The target is a bacterial addiction module antidote protein of the HigA family.

Target sequence: MSKSRTTTKGRTTSSPRVGKGALHSRRLPEKRPPTHPGEMLLEELLKPMGISQRLLAERMEVSSSRVAEVVRKRRGVTPKIALRLARVVGMPADFWLGLQQNWDLWQAMHRD

Starting minibinder sequence: MYAELKEQLRRSYLVLVGKKLSKRSQIRILAEMVRQWEDRHPAAAEANPGFQELVALIERPEADPSGLAPFIEAVFSDADQ

Computed backbone of the complex, before any changes:
Amino acid sequence: MSKSRTTTKGRTTSSPRVGKGALHSRRLPEKRPPTHPGEMLLEELLKPMGISQRLLAERMEVSSSRVAEVVRKRRGVTPKIALRLARVVGMPADFWLGLQQNWDLWQAMHRD
Amino acid sequence: MYAELKEQLRRSYLVLVGKKLSKRSQIRILAEMVRQWEDRHPAAAEANPGFQELVALIERPEADPSGLAPFIEAVFSDADQ
């Protein structure tokens, strides 16, 4: 399993390959580009609810610049910020941290 | 395993309905929770055809968030399956 998985790449198969289609292993899940937590926050919560970044920052008891930096993807969500987001917008802290973790991992995988 | 996902989705859906977000915003948020679970449990996700159907369902243009929790309950009735 593990070993033959390296050829997961099905590298070995030009045009005709896919008779078995990456054989049996082609069902490997494809990774989807993650959504940055700032994008999720702005597009799916703040805009639809009509809440400004300034009002959100006030309710989170953080600076407006911190919220703006997160929304613009210039700063990540820390555990403290995730907890404040959970308190104010209601999505669990794990949700926000998961978005951040996936973003960081994707960046690392595709930067190098 | 699936029990944690089911509870998380149920609670989050109730919160999202209370905020009166559009169905599209609700489905995007719930779908992301499903994807995060998949990222943490890739073998379980790959091995379960019901989970793969869930992913396909939430990515359809006509996805309806009100149907996700009942679908998950019906498909994953076994705890941690």

All structures and binding outcomes below are computed predictions, and none has been measured.

## Variant 1: S25T+I29F+H41A

On the starting binder, S25T+I29F+H41A is predicted to be very harmful. Originally, S25 in the binder's second helix hydrogen-bonds to target E44, nearby I29 rests against target E44, L45 and F95, and loop residue H41 makes no lasting contact. The variant cannot be placed reliably on the target, and no single replacement can be blamed. The starting design remains the current lead.

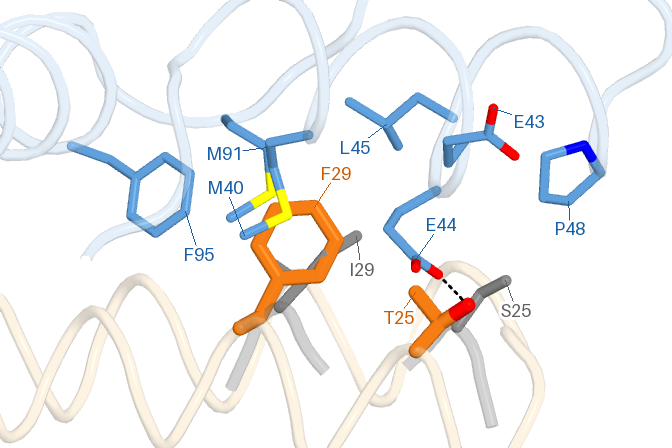
I29F and S25T near target E44, L45 and F95, with old side chains gray, new ones orange and target residues blue. These views use one predicted model apiece and draw its polar contacts as dashes; the text counts only contacts that most of the models share.

## Variant 2: E32F+D39L+Q52E

The predicted effect of E32F+D39L+Q52E is strongly negative. In the current lead, E32 lies against target M40, F95 and L99, D39 hydrogen-bonds to target N102, and Q52 is outside the interface. Phenylalanine might seem suited to the greasy surroundings of position 32, yet this combination yields no dependable binding mode.

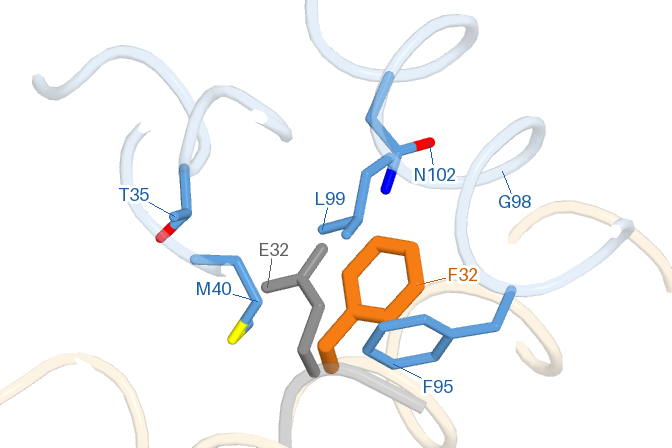
E32F among target M40, F95 and L99.

## Variant 3: K19Y+M33I+D39L

K19Y+M33I+D39L is predicted to be harmful. In the binder's first helix, Y19 keeps lysine's contacts with target M49 and V89, including the hydrogen bond to V89's backbone, while I33 still meets target F95. L39 trades the hydrogen bond to target N102 for packing against N102 and L105, and binder E32 leaves target F95. Either loss could contribute.

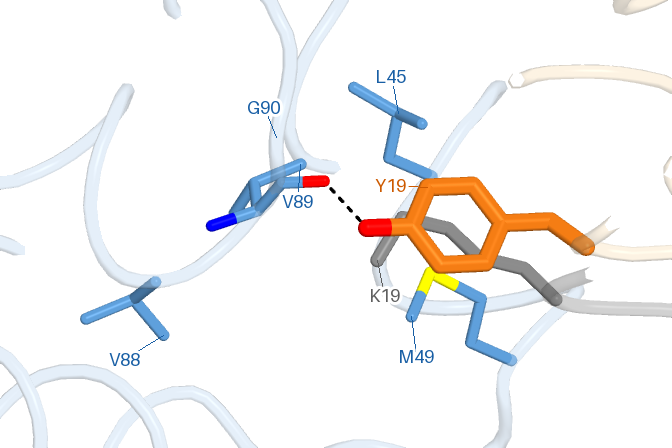
K19Y beside target M49 and V89.

## Variant 4: E32Q+Q36M+V55L

With E32Q+Q36M+V55L, the predicted effect is negative. Binder Q32 preserves glutamate's packing, and position 55 stays off the interface. M36 still lies against target F95 and G98, but lacks the amide of glutamine and loses the hydrogen bond to F95's backbone. That is a plausible cost, although binder K19 also stops packing against target V89.

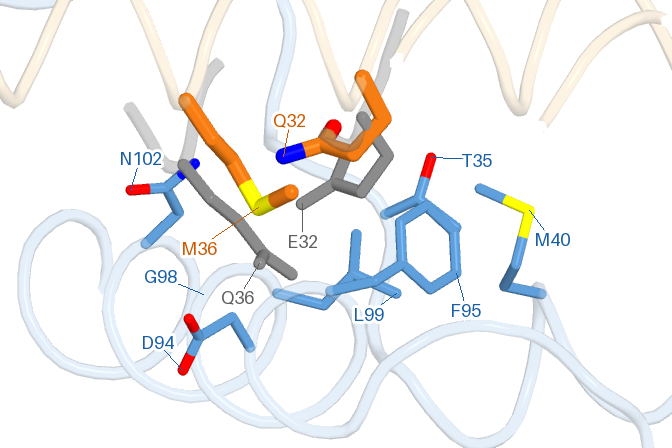
E32Q and Q36M with target M40, F95, G98 and L99.

## Variant 5: S25T+E32D+N48S

Together, S25T+E32D+N48S are predicted to be very harmful. No trustworthy complex emerges, so the new contacts are unknown. The shorter D32 may fail to reach target M40, F95 and L99, but it arrives with an extra methyl group at binder position 25 and a change at noncontacting loop position 48.

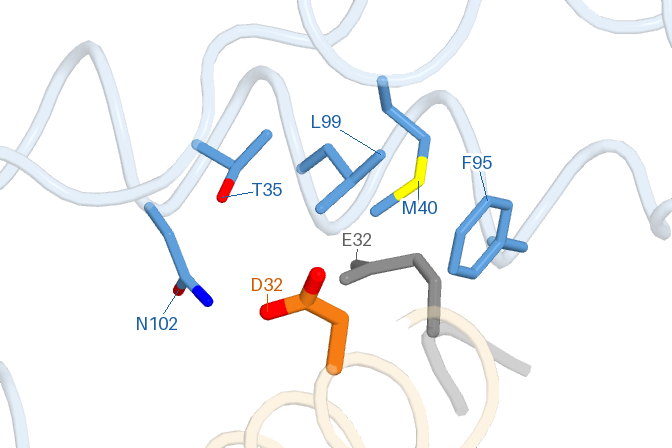
E32D near target M40, F95 and L99.

## Variant 6: A43P

The single replacement A43P is predicted to be harmful. Neither residue at this position in the binder's third helix steadily touches the target, yet binder D39 loses its hydrogen bond to target N102. Proline restricts the backbone and may disturb the end of the neighboring interface helix.

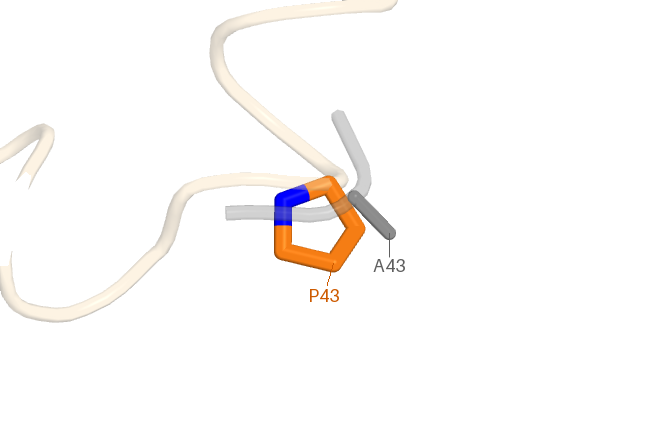
A43P, with the old binder laid onto the new pose and no target residue close enough to draw.

## Variant 7: S12A+S25H+I29R

For S12A+S25H+I29R, the predicted effect is strongly negative. The binder no longer settles into a credible position. S12 has no steady contact to lose, but histidine adds bulk beside target E44, and arginine brings a charge toward nonpolar target L45 and F95. Either could be a poor match.

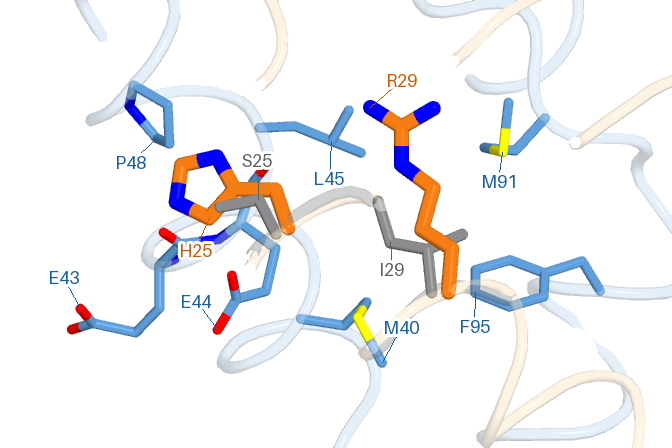
I29R and S25H laid onto the earlier design's pose, near target E44, L45 and F95.

## Variant 8: I29V

I29V alone is predicted to be harmful. Valine, one carbon smaller, keeps target F95 but loses E44 and L45. The binder shifts, and its K19 and L21 stop packing against target V89 and M49, respectively. This suggests that filling the space at position 29 helps seat the rest of the interface.

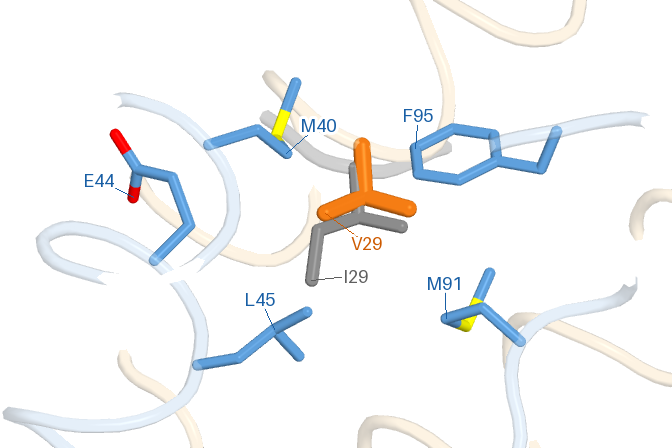
I29V facing target E44, L45 and F95.

## Variant 9: R11E+I29F+A63R

R11E+I29F+A63R is predicted to be helpful. F29 retains isoleucine's partners and also reaches target M40, M91 and W96, whose methionine and aromatic side chains suit a phenyl ring. Binder S12 and M33 gain target M91, although E32 loses target M40 and D39 its bond to target N102.

Positions 11 and 63 have no steady target contact, making F29 the likeliest contributor, though it is not tested alone. All three replacements enter the current lead.

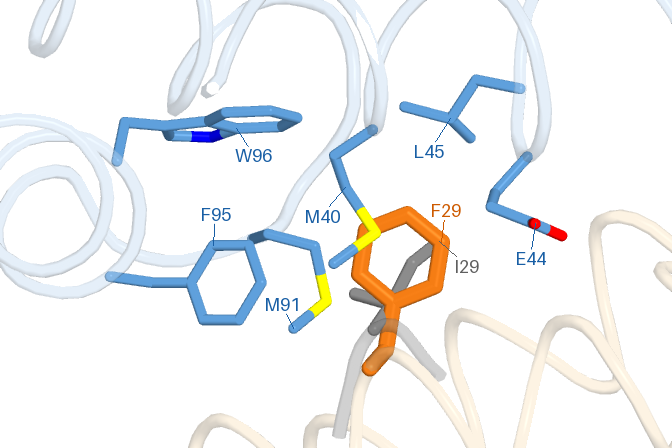
I29F amid target M40, L45, M91, F95 and W96.

## Variant 10: S25T

The predicted effect of S25T is positive, and it is carried forward. Threonine keeps serine's hydrogen bond and packing with target E44. Binder R28 gains target M40, while L21 loses target M49 and M33 loses target M91, so the added methyl group may subtly reseat the helix.

The current lead now holds both T25 and F29. Variant 1's result therefore seems to stem from H41A or from the different residues at positions 11 and 63.

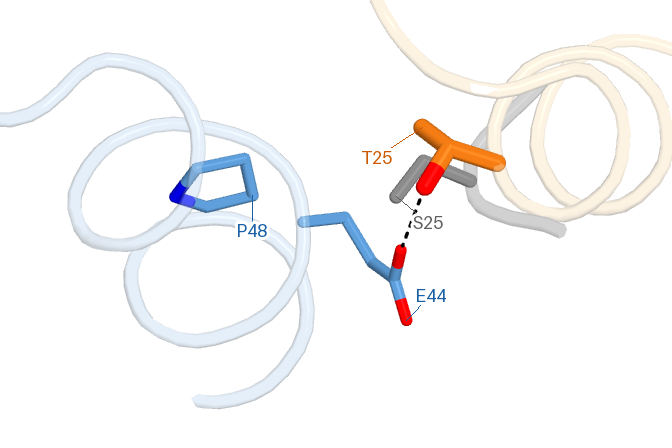
S25T next to target E44 and P48.

## Variant 11: K19Y+T25S+A31G

K19Y+T25S+A31G is predicted to be very harmful. Y19 again preserves lysine's contacts, while S25 hydrogen-bonds to target E44 without packing against it. Binder R40 also loses a hydrogen bond to the backbone of target D94. Undoing the threonine probably costs something, and glycine at noncontacting position 31 may loosen the second helix.

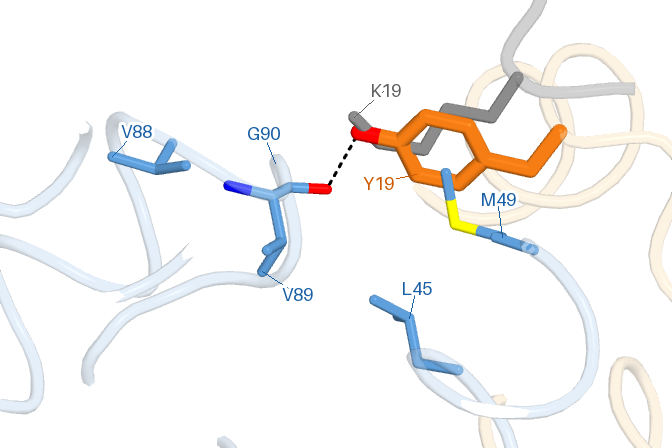
K19Y alongside target M49, V89 and G90.

## Variant 12: R28V+R40A+E46P

R28V+R40A+E46P has a strongly negative predicted effect. In the current lead, R28 hydrogen-bonds to target T35 and forms salt bridges with target E39 and E44, while R40 bonds to target D94's backbone. Valine and alanine side chains can do none of this, and proline may distort the third helix. No reliable complex is obtained, and these causes cannot be separated.

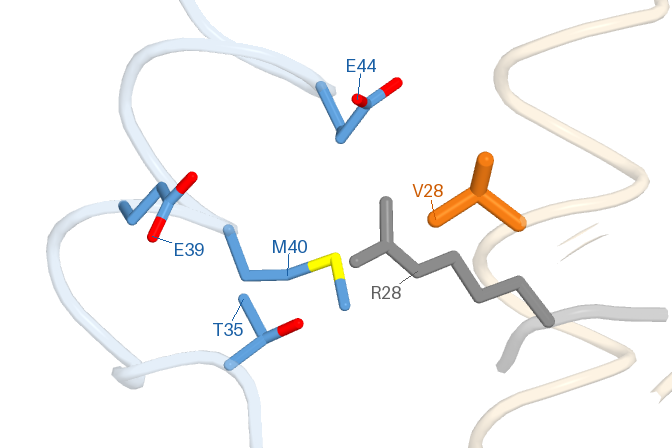
R28V with target T35, E39, M40 and E44.

## Variant 13: N48R+V55A+P61A

The combination N48R+V55A+P61A is predicted to be helpful and joins the current lead. Binder position 48 lies in a loop, and 55 and 61 in the fourth helix. None steadily touches the target before or after, so their contacts do not explain the gain. Alanine favors helices more than valine or proline does, making a steadier fold one possibility.

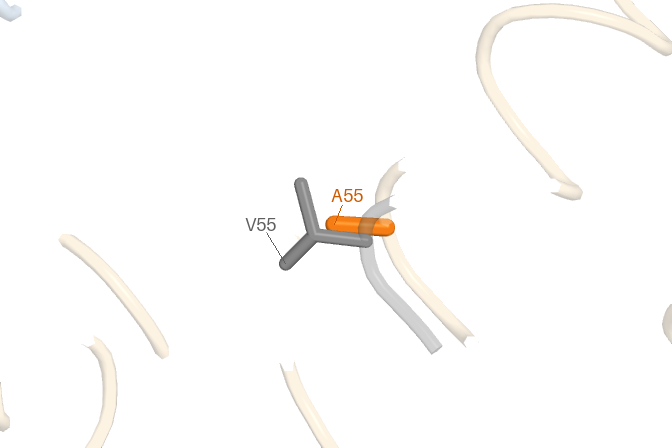
V55A, with no target residue near enough to draw.

## Variant 14: D39Y

For D39Y, the predicted effect is negative. In the current lead, D39 now packs against target R27 and forms a salt bridge with it. Tyrosine keeps the packing but gives up the charge pairing, a loss that apparently outweighs a new hydrogen bond from binder E32 to target N102.

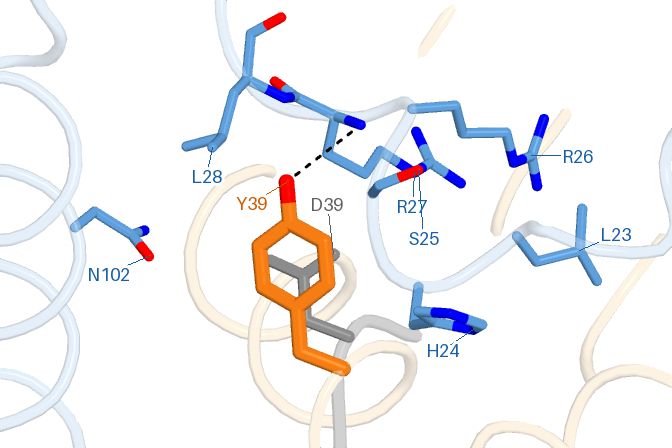
D39Y near target R26, R27 and N102.

## Variant 15: K19R+T25I+F29Y

K19R+T25I+F29Y is predicted to be very harmful. Its placement on the target is too uncertain to read contacts from. I25 lacks the hydroxyl that bonds to target E44, Y29 adds one in a largely nonpolar patch, and R19 puts a larger charged group by target M49 and V89. Any of these might disrupt the fit.

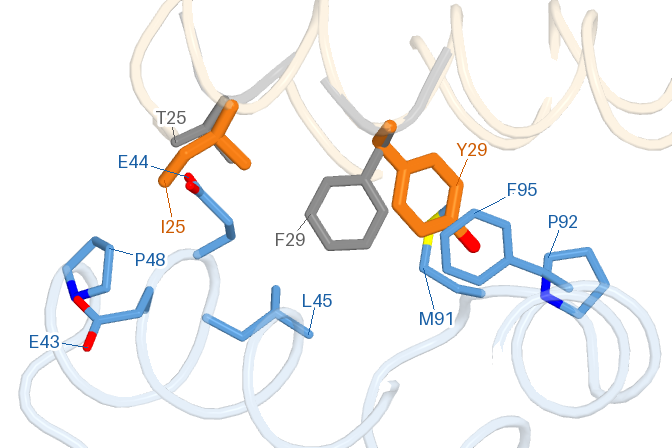
F29Y and T25I laid onto the earlier design's pose, near target E44, L45, M91 and F95.

## Variant 16: S12F+L21Y+F29I

The predicted effect of S12F+L21Y+F29I is strongly negative. F12 extends serine's contact with target M91 to P92 and F95, and loop residue Y21 exchanges target P48 for L45 and M49. I29, however, keeps only target M40 and F95. The binder shifts, K19 loses target M49 and its bond to V89's backbone, and R28 leaves target M40. New aromatic contacts elsewhere seem unable to substitute for the central ring.

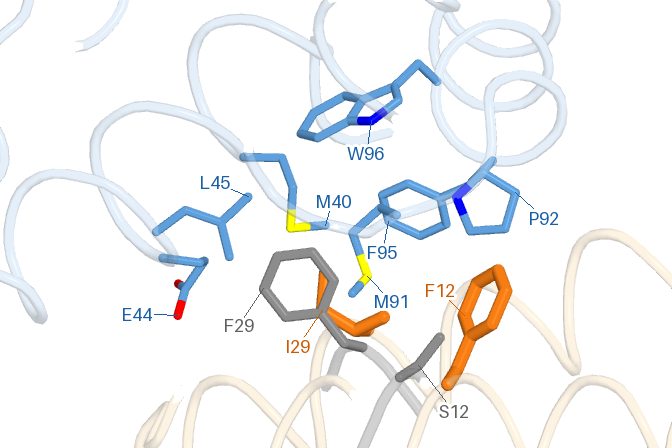
F29I and S12F with target M40, M91, P92 and F95.

## Variant 17: R24K+D39L+E46Y

R24K+D39L+E46Y is predicted to be harmful. Binder R24, D39 and E46 form salt bridges with target E44, R27 and K20, respectively. Afterward, K24 has no lasting partner despite keeping its charge, L39 only grazes target N102, and Y46 rests on target L23. Lost charge pairing is the likely cost.

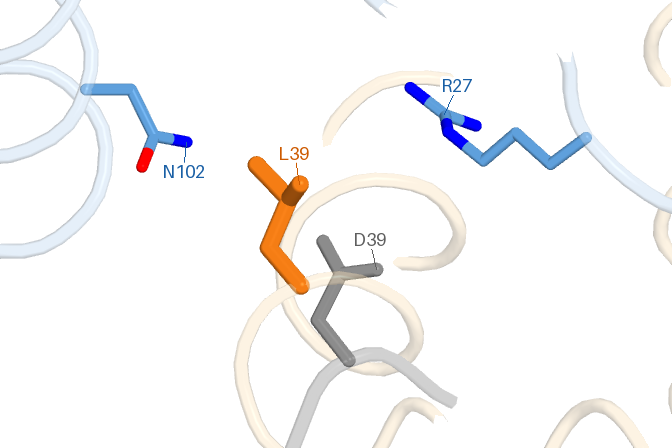
D39L with target R27 and N102.

## Variant 18: E11R+F29V+I58L

With E11R+F29V+I58L, the predicted effect is negative. Binder positions 11 and 58 remain outside the interface, while V29 keeps target M91 and F95 but loses M40, E44 and L45. Binder V15 gains target M91, and K19 stops packing against target V89. As in variant 8, valine appears too small here.

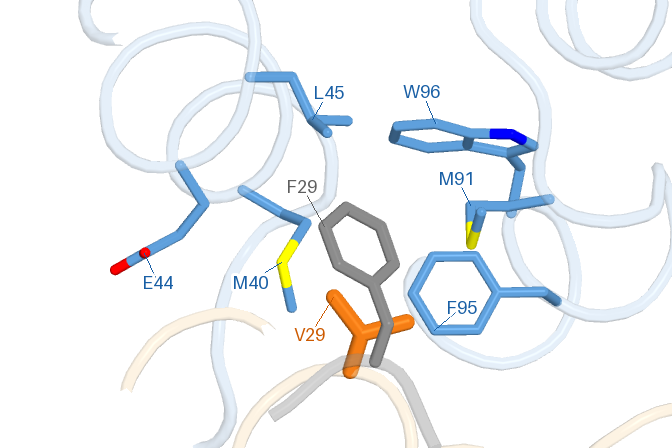
F29V among target M40, L45, M91 and F95.

## What the predictions favor

The best design is variant 13, which carries R11E+S25T+I29F+N48R+V55A+P61A+A63R. Relative to the start, their combined predicted effect is strongly positive.

Final sequence: MYAELKEQLRESYLVLVGKKLSKRTQIRFLAEMVRQWEDRHPAAAEARPGFQELAALIERAERDPSGLAPFIEAVFSDADQ

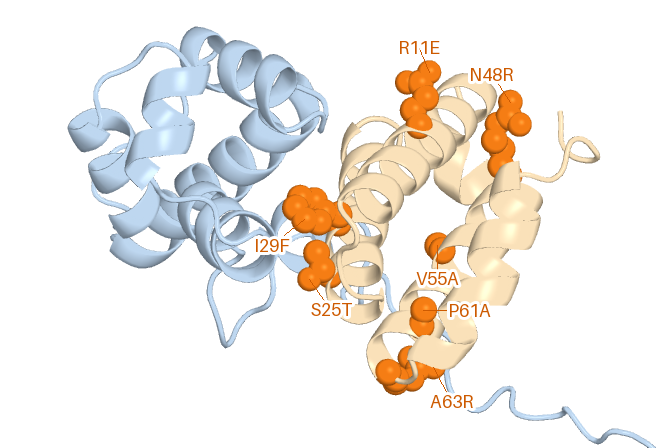
The whole final complex, with the target pale blue, the binder pale orange and side chains that differ from the start as orange spheres.

The predictions favor a second helix that fills the target's nonpolar patch of M40, L45, M91 and F95, with phenylalanine the preferred residue tried at binder position 29. Binder E32, M33 and Q36 also cover target F95, with Q36's amide bonding to its backbone. From the first helix, S12, V15 and L16 cover target G90 and M91, while K19 meets target M49 and V89.

Around that center, they favor matched polar groups: threonine at binder position 25 for target E44, arginines at 24 and 28 for the acidic patch of target E39 and E44, and R40 for target D94. Acidic binder E38, D39 and E46 pair with target R26, R27 and K20.

They disfavor valine at binder position 29, tyrosine at 39 and proline at 43, each tried alone. Evidence from combined replacements also argues against polar groups at 29, reshaping E32, replacing hydrogen-bonding or salt-bridging residues with nonpolar ones, and putting glycine in the main interface helix.